How does an antibody grip a surface with so few chemical handles? Our target is a DUF2642 domain-containing protein from Paenibacillus, and the site combines glycine-rich loops, small hydrophobic side chains and a few polar groups, with little charge to steer a partner. Nothing here has been made or assayed: structures and binding effects alike are computed.

The target sequence: MSKNSSSGSRSSGNRSGGGNVQSILSQIGVGTPNIRIRTIGTEHTGVYLGITDGSAIINENGVPRYIKLSKITAVEVGV

The starting antibody Fv: VH: EVQLVQSGAEVKKPGASVKVSCKASGYSLYGPSFYWVRQAPGQGLEWIGEINLKNGKTNFNEKFKSRATLTVDTSTSTAYLELSSLRSEDTAVYYCARHGKELYWGQGTLVTVSS VL: DIQMTQSPSSLSASVGDRVTITCKASQNIFEALAWFQQKPGKAPKGLIYSYKKLYSGVPSRFSGSGSGTDFTLTISSLQPEDFATYYCQQQFNAPRTFGQGTKVEIK

Predicted starting complex, target first:
Amino acid sequence: MSKNSSSGSRSSGNRSGGGNVQSILSQIGVGTPNIRIRTIGTEHTGVYLGITDGSAIINENGVPRYIKLSKITAVEVGV
Amino acid sequence: EVQLVQSGAEVKKPGASVKVSCKASGYSLYGPSFYWVRQAPGQGLEWIGEINLKNGKTNFNEKFKSRATLTVDTSTSTAYLELSSLRSEDTAVYYCARHGKELYWGQGTLVTVSS
Amino acid sequence: DIQMTQSPSSLSASVGDRVTITCKASQNIFEALAWFQQKPGKAPKGLIYSYKKLYSGVPSRFSGSGSGTDFTLTISSLQPEDFATYYCQQQFNAPRTFGQGTKVEIK
Repeated sequence: MSKNSSSGSRSSGNRSGGGNVQSILSQIGVGTPNIRIRTIGTEHTGVYLGITDGSAIINENGVPRYIKLSKITAVEVGV
Repeated sequence: EVQLVQSGAEVKKPGASVKVSCKASGYSLYGPSFYWVRQAPGQGLEWIGEINLKNGKTNFNEKFKSRATLTVDTSTSTAYLELSSLRSEDTAVYYCARHGKELYWGQGTLVTVSS
Repeated sequence: DIQMTQSPSSLSASVGDRVTITCKASQNIFEALAWFQQKPGKAPKGLIYSYKKLYSGVPSRFSGSGSGTDFTLTISSLQPEDFATYYCQQQFNAPRTFGQGTKVEIK
């Protein structure tokens, strides 16, 4: 019997770059500290504040950073 | 499912120190930090501080920063709160909690400070 | 430090009543608001995270709403097991402060 490949993700719209990252981030509670979001050429570390209008929000030292989901290359927990 | 088990109740004299332990067991994908919270009798909840289990980095409520030490032992998945220079107003139940998507709480440790 | 102000400090209600508890933050905390229930002699129990999302196993009669600085916990039909003290907590910045609590008592 073949294993279930988990191909049944129903991320909204399956838009480029947004679906898998959004699913991963939805497993992280708003208010979780020590989260790093990486993009090409930059990163932001702080408290995860959720997703709004296609962007993940990190409170980085009191400054909310809005990072488009399509630009995110990695999400790190416990940094 | 994460379970947090704390050390037993303590009775201390003013000026002493106390060290409360919190052992985590069970599965957790997204809970790298331990919180410490206390509750004096008949009072509300007061946040003490947090520590990152993976790298030991801390954040404190300034009220406690000079007297509180947070540590972890990753080999036993145990977090510790040490509070020094105890006063009678430090009498409280001390809770650990593990931050993640949901917050899991220990059962609490009563610390009584009396002369 | 972000101050969290709950209202009311206590209330009396009957089984079946709709209960609302408010929590006001001294600054914008976005969605980083949690609600906890505590019964005497017990550790707090999570009800709501991310201001409106229910913890696993929490009955649907509990709901959260609000925005930025003003948040509400609603119990649509109070049950005997809901008599407890309720706390909000902001998770935006350390120190992750709590409201002073709201005691819900049987009328």

Numbering runs sequentially along each chain. Antibody residues carry VH or VL; unlabelled residues are the target's.

We begin with VH Lys57→Arg/VL Phe30→Tyr/VL Glu31→Asn/VL Gln91→Phe. The lysine has no stable contact, the phenylalanine lies against Leu49 and Pro64, the glutamate brushes Val30 and Thr52, and the glutamine, in CDR-L3, grazes Val30, Gly31 and Val47. Predicted binding surpasses that of the starting design, making this the running best. VL Phe91 covers Val30, Gly31 and Leu49, while VL Asn31 hydrogen-bonds to the Leu49 backbone. VL Tyr30 retains only Pro64, and VH Arg57 skims Val79. A ring plausibly suits that nonpolar patch, though no mutation can take sole credit.

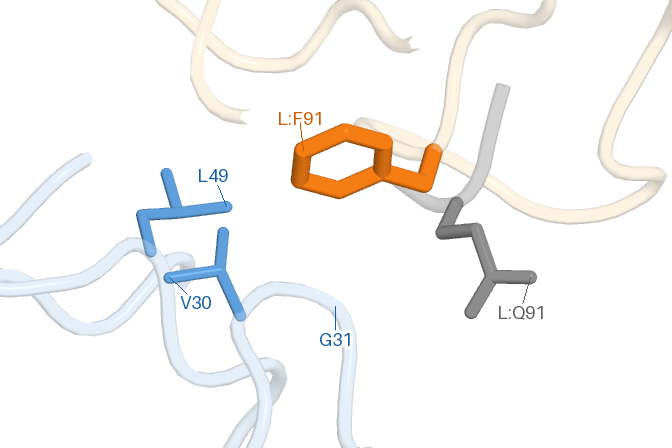
VL Gln91→Phe beside target Val30, Gly31 and Leu49, with the old side chain gray, the new one orange and the target's residues blue. The close-ups each come from a single predicted structure, whose polar contacts are dashed; some don't hold up in repeat predictions, and the text doesn't count them.

Now take VL Asn31→Asp/VL Phe91→Arg, replacing that backbone partner and that ring. If these are introduced, the predicted verdict is severe impairment. No reliable bound arrangement emerges, so we can only reason from chemistry: aspartate cannot donate the amide's hydrogen bond, and arginine brings charge to a greasy patch.

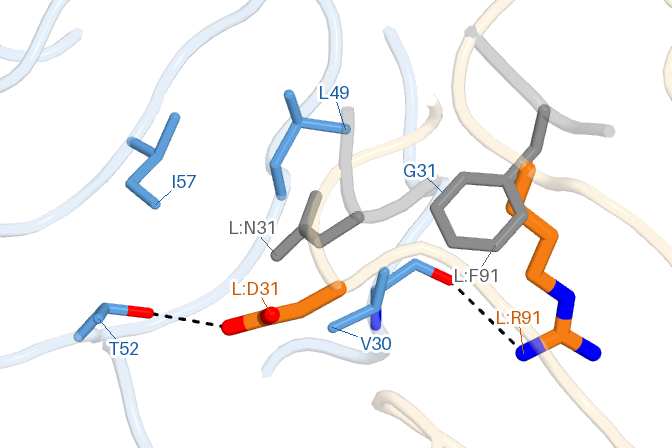
VL Phe91→Arg/VL Asn31→Asp with target Val30, Gly31, Leu49, Thr52 and Ile57.

Next comes VL Tyr30→Phe/VL Phe91→Leu, where the tyrosine touches Pro64 and the phenylalanine spans Val30, Gly31 and Leu49. Predicted affinity improves, and we carry both forward. VL Phe30, back in CDR-L1, regains Leu49, while VL Leu91 touches only Gly31. VL Ser50 picks up Val30 and VH Asn52 picks up Asn34, although other contacts fade. Perhaps the restored phenylalanine compensates for the smaller leucine.

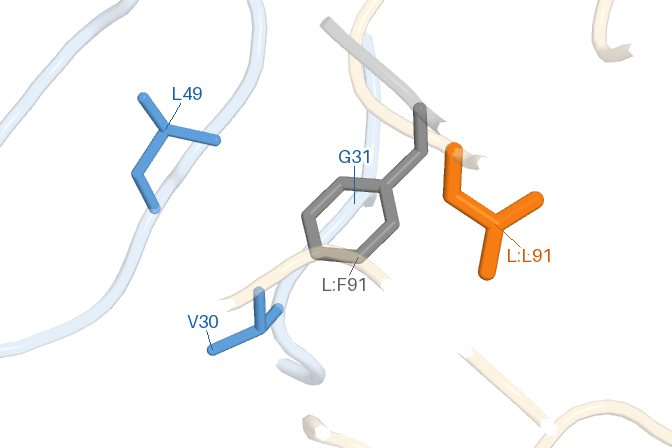
VL Phe91→Leu beside target Val30, Gly31 and Leu49.

Consider VH Leu53→Phe/VL Leu91→Phe/VL Asn93→Thr. The VH leucine makes no lasting contact, the VL leucine rests on Gly31, and the asparagine hydrogen-bonds to Asn59. Modelled binding trails the running best by a wide margin. Neither VH Phe53 nor VL Thr93 engages the target, VL Phe91 reaches only Gly31, and VL Phe30 loses Leu49. The missing bond to Asn59 is a reasonable suspect.

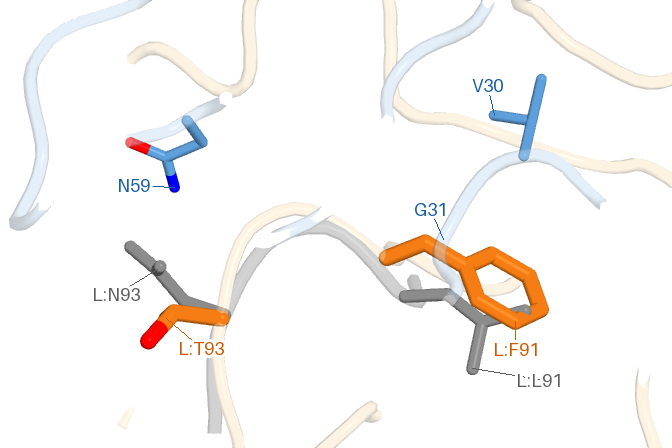
VL Leu91→Phe/VL Asn93→Thr with target Val30, Gly31 and Asn59.

In VH Ser33→Glu/VL Leu91→Phe, we exchange a CDR-H1 serine bonded to Asn34 and the leucine on Gly31. With these in place, binding is expected to suffer badly. The complex cannot be placed with confidence. Since phenylalanine has been accommodated here before, suspicion leans toward the longer, charged glutamate.

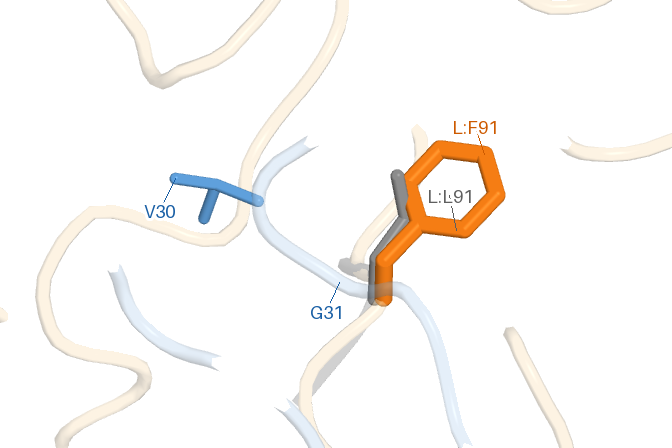
VL Leu91→Phe beside target Val30 and Gly31.

With VL Phe30→Val/VL Leu91→Ile/VL Asn93→Ser, the outgoing residues touch Leu49 and Pro64, Gly31, and Asn59, respectively. Computed affinity worsens. VL Ile91 adds Val30, but VL Val30 lets go of Leu49 and VL Ser93 merely brushes Asn59. The shorter side chains probably lack the necessary reach.

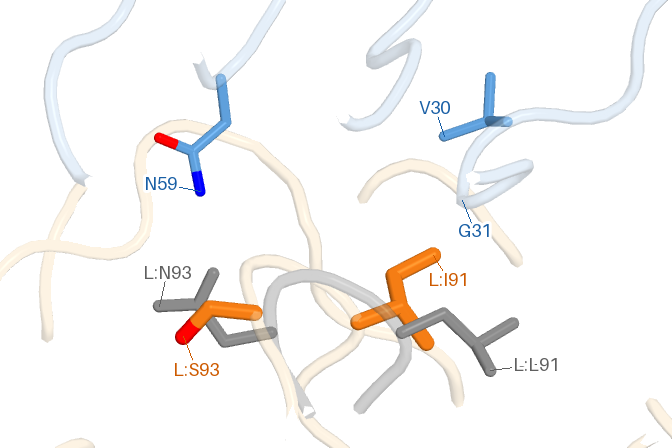
VL Leu91→Ile/VL Asn93→Ser with target Val30, Gly31 and Asn59.

Turn to VH Leu29→Trp/VH His99→Leu/VH Lys101→Asn/VL Leu91→Arg. The VH leucine grazes Val77. In CDR-H3, the histidine sits against Thr32 and Pro33, and the lysine skims Ser26, Gln27 and Gly29. The VL leucine meets Gly31. This variant's predicted binding falls behind the running best. The antibody shifts: VH Trp29 and VH Asn101 find no partner, VH Leu99 hardly meets the loop, and VH Tyr30 leaves Gln27 and Ile28. VL Arg91 still touches Gly31, so the cost may lie largely in the loosened VH grip.

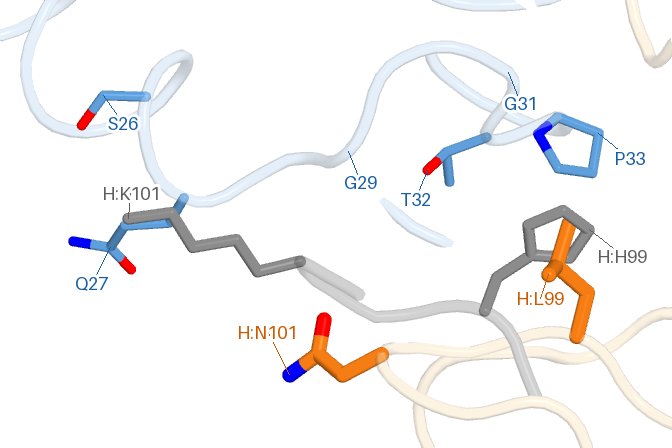
VH His99→Leu/VH Lys101→Asn with target Ser26, Gln27, Gly29, Gly31, Thr32 and Pro33.

What about VH Asn52→Ser/VL Phe30→Trp? The CDR-H2 asparagine contacts Asn34 and bonds to the backbone of Gly78 and Val79; the phenylalanine bridges Leu49 and Pro64. Introduce these, and the forecast is impaired binding. VH Ser52 forfeits those bonds, and VL Trp30 trades Leu49 for a hydrogen bond to Tyr66. VH Arg57 also comes near the similarly charged Arg36. Any of these could contribute.

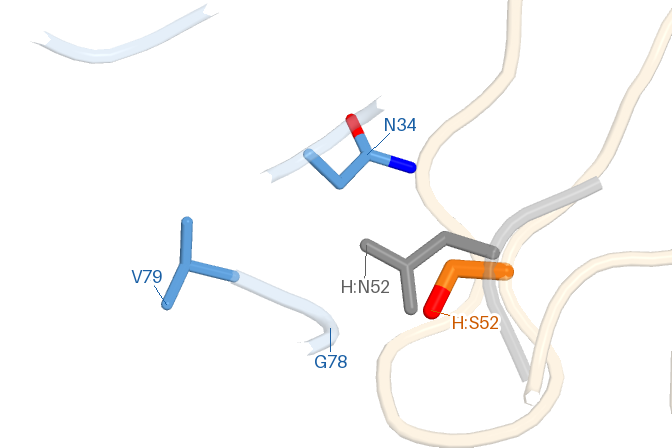
VH Asn52→Ser beside target Asn34, Gly78 and Val79.

Then we have VH Tyr30→Ser/VL Leu91→Tyr. The tyrosine lies against Ile24, Gln27 and Ile28, and the leucine against Gly31. Predicted affinity holds about level, and the running best stands. VH Ser30 loses touch with the target, while VL Tyr91 covers Val30, Gly31 and Leu49. A gain on one side may offset a loss on the other.

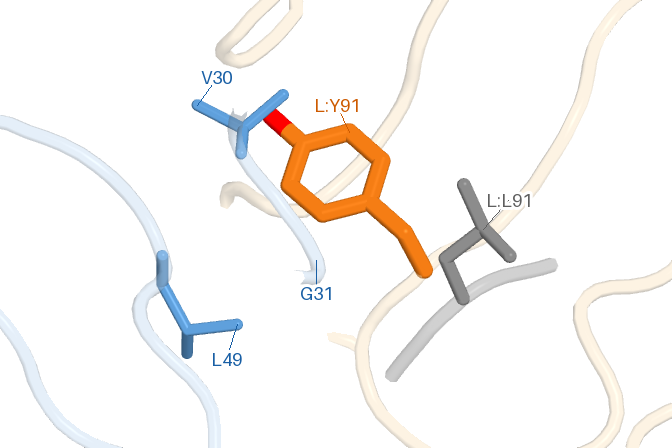
VL Leu91→Tyr beside target Val30, Gly31 and Leu49.

Take VH Tyr30→Thr/VH Asn52→Phe/VH Lys54→Gly/VL Lys52→Asp. That same tyrosine goes, with the asparagine holding Gly78 and Val79, a VH lysine bonded to the Val77 backbone and touching Gly78, and a VL lysine without steady contacts. Modelled binding falls far short of the running best. No trustworthy complex results, perhaps because several VH anchors vanish together.

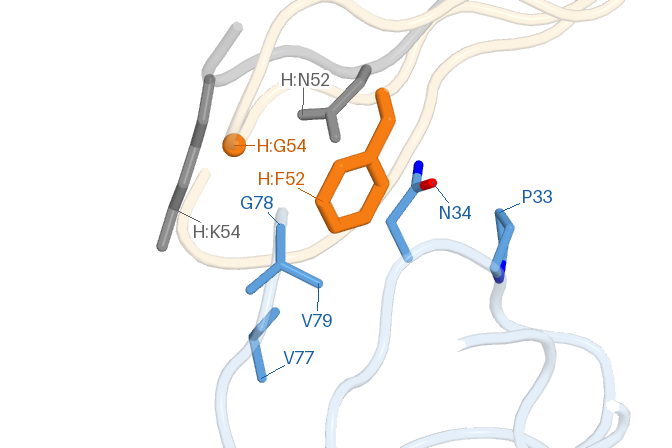
VH Asn52→Phe/VH Lys54→Gly, overlaid on the earlier design's pose, with target Pro33, Asn34, Val77, Gly78 and Val79.

VH Asn52→Val/VH Lys54→Gly/VL Phe30→Ile revisits the CDR-H2 pair bonded to the target's tail, plus the ring on Leu49 and Pro64. If we make these mutations, the predicted verdict is impairment. VH Val52 still touches Asn34 and Gly78, but the pair's backbone bonds are gone, and VL Ile30 keeps only Pro64. Nonpolar contact seems a poor substitute along that exposed backbone.

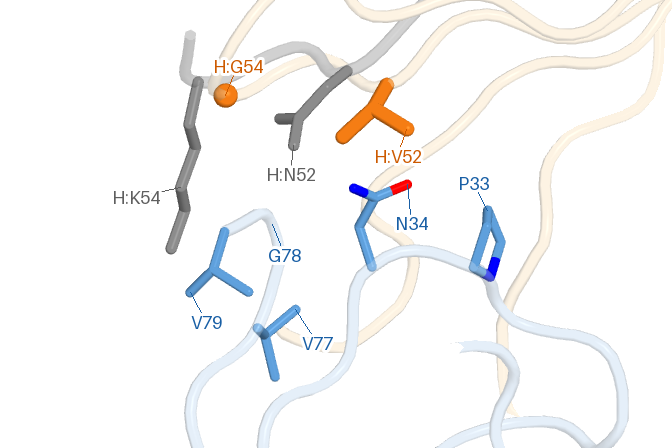
VH Asn52→Val/VH Lys54→Gly with target Pro33, Asn34, Val77, Gly78 and Val79.

Now consider VH His99→Asn/VL Leu91→Phe/VL Ala94→Thr. The histidine rests on Thr32 and Pro33, the leucine on Gly31, and the alanine has no regular partner. Computed affinity improves greatly, and this becomes the running best. The antibody resettles, with VH Asn99 touching Gly29 and hydrogen-bonding to Thr32 and the Val30 backbone. VL Phe91 covers Val30, Gly31 and Leu49, VL Thr94 meets Pro33, and VH Asn55 bonds to the Gly78 backbone. A compact amide likely suits this open loop, but the mutations share the credit. Notice how differently VL Leu91→Phe fares depending on its company.

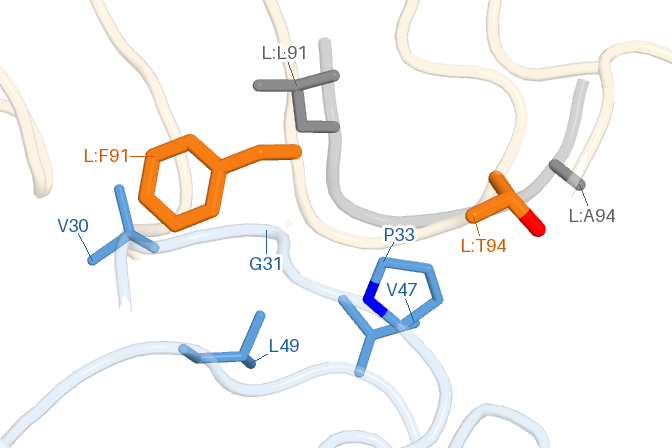
VL Leu91→Phe/VL Ala94→Thr with target Val30, Gly31, Pro33, Val47 and Leu49.

Next is VH Ser28→Thr/VH Gly31→Leu/VH Arg57→Lys/VH Asn99→His. The serine bonds to Gln27, and the glycine brushes Gln27 and Ile28. The arginine now touches Asn34 and Gly78 and bonds to the Val79 backbone, while the asparagine holds the central loop. Predicted binding lags far behind the running best. The pose moves, leaving VH Thr28, VH Leu31 and VH Lys57 unengaged. VH His99 keeps the Thr32 bond but misses the Val30 backbone. The damage is probably distributed.

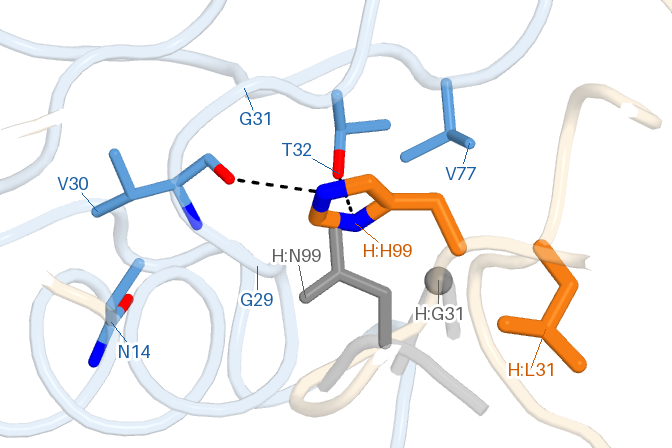
VH Asn99→His/VH Gly31→Leu with target Asn14, Gly29, Val30, Gly31, Thr32 and Val77.

In VH Gly31→Leu/VH Asn52→Leu/VL Arg96→Lys, we replace that glycine near Gln27 and Ile28, an asparagine now resting on Gly78, and an arginine bonded to the backbone of Val30 and Gly31. With these mutations, we expect sharply impaired binding. VH Leu31 finds nothing, VH Leu52 meets Asn34 instead, and VL Lys96 bonds only to Gly31. Lysine's tip may be unable to bridge the backbone as arginine's broad guanidinium does.

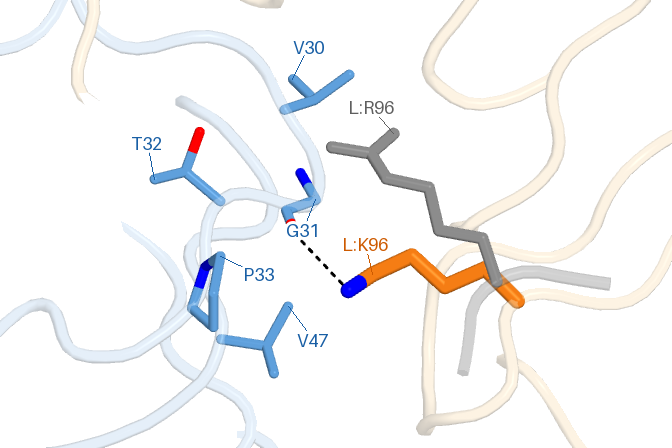
VL Arg96→Lys beside target Val30, Gly31, Thr32, Pro33 and Val47.

VH Gly31→Leu/VH Ser33→Glu/VL Arg96→Lys replaces the same glycine and arginine, together with a serine that now just grazes Thr32. Predicted affinity drops steeply. VH Glu33 touches Pro33 and bonds to Asn34, so glutamate can fit here, yet VH Leu31 remains idle and VL Lys96 again misses Val30. The recurring leucine and lysine are suspects, but we cannot separate their effects.

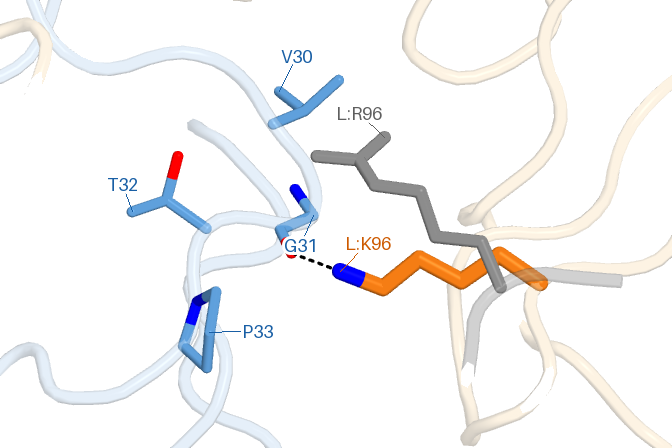
VL Arg96→Lys beside target Val30, Gly31, Thr32 and Pro33.

The best design overall therefore carries VH Lys57→Arg/VH His99→Asn/VL Glu31→Asn/VL Gln91→Phe/VL Ala94→Thr. It is predicted to bind far better than the start, with a confidently modelled interface.

Its sequence: VH: EVQLVQSGAEVKKPGASVKVSCKASGYSLYGPSFYWVRQAPGQGLEWIGEINLKNGRTNFNEKFKSRATLTVDTSTSTAYLELSSLRSEDTAVYYCARNGKELYWGQGTLVTVSS VL: DIQMTQSPSSLSASVGDRVTITCKASQNIFNALAWFQQKPGKAPKGLIYSYKKLYSGVPSRFSGSGSGTDFTLTISSLQPEDFATYYCQQFFNTPRTFGQGTKVEIK

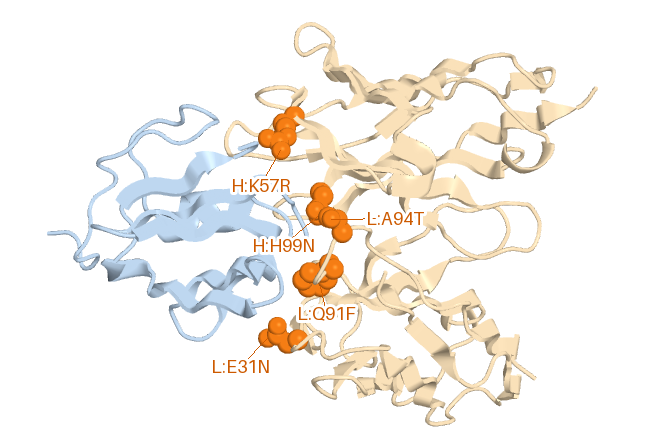
The whole final complex, with the target pale blue, the binder pale orange and side chains that differ from the start as orange spheres.

So what does this target want? The predictions favor hydrogen-bond donors along its exposed backbone: VH Asn99 and VL Arg96 at the loop from Gly29 to Thr32, and VH Asn55 and VH Arg57 at Gly78 and Val79, with VH Asn52 alongside. They favor hydrophobic cover over Val30, Leu49 and Pro64, supplied by phenylalanines at VL 30, 91 and 92, although leucine can serve at VL 91. Around the edges, VL Asn93 bonds to Asn59, VL Thr94 meets Pro33, and VH Ser28 and VH Tyr30 hold the helix at Gln27.

The cautions are less certain, because mutations always travel in groups. Still, the predictions argue against charge at VL 91, aliphatic residues or tryptophan at VL 30, leucine at VH 31, glutamate at VH 33, lysine at VL 96, and giving up the asparagines at VH 52 and VL 93.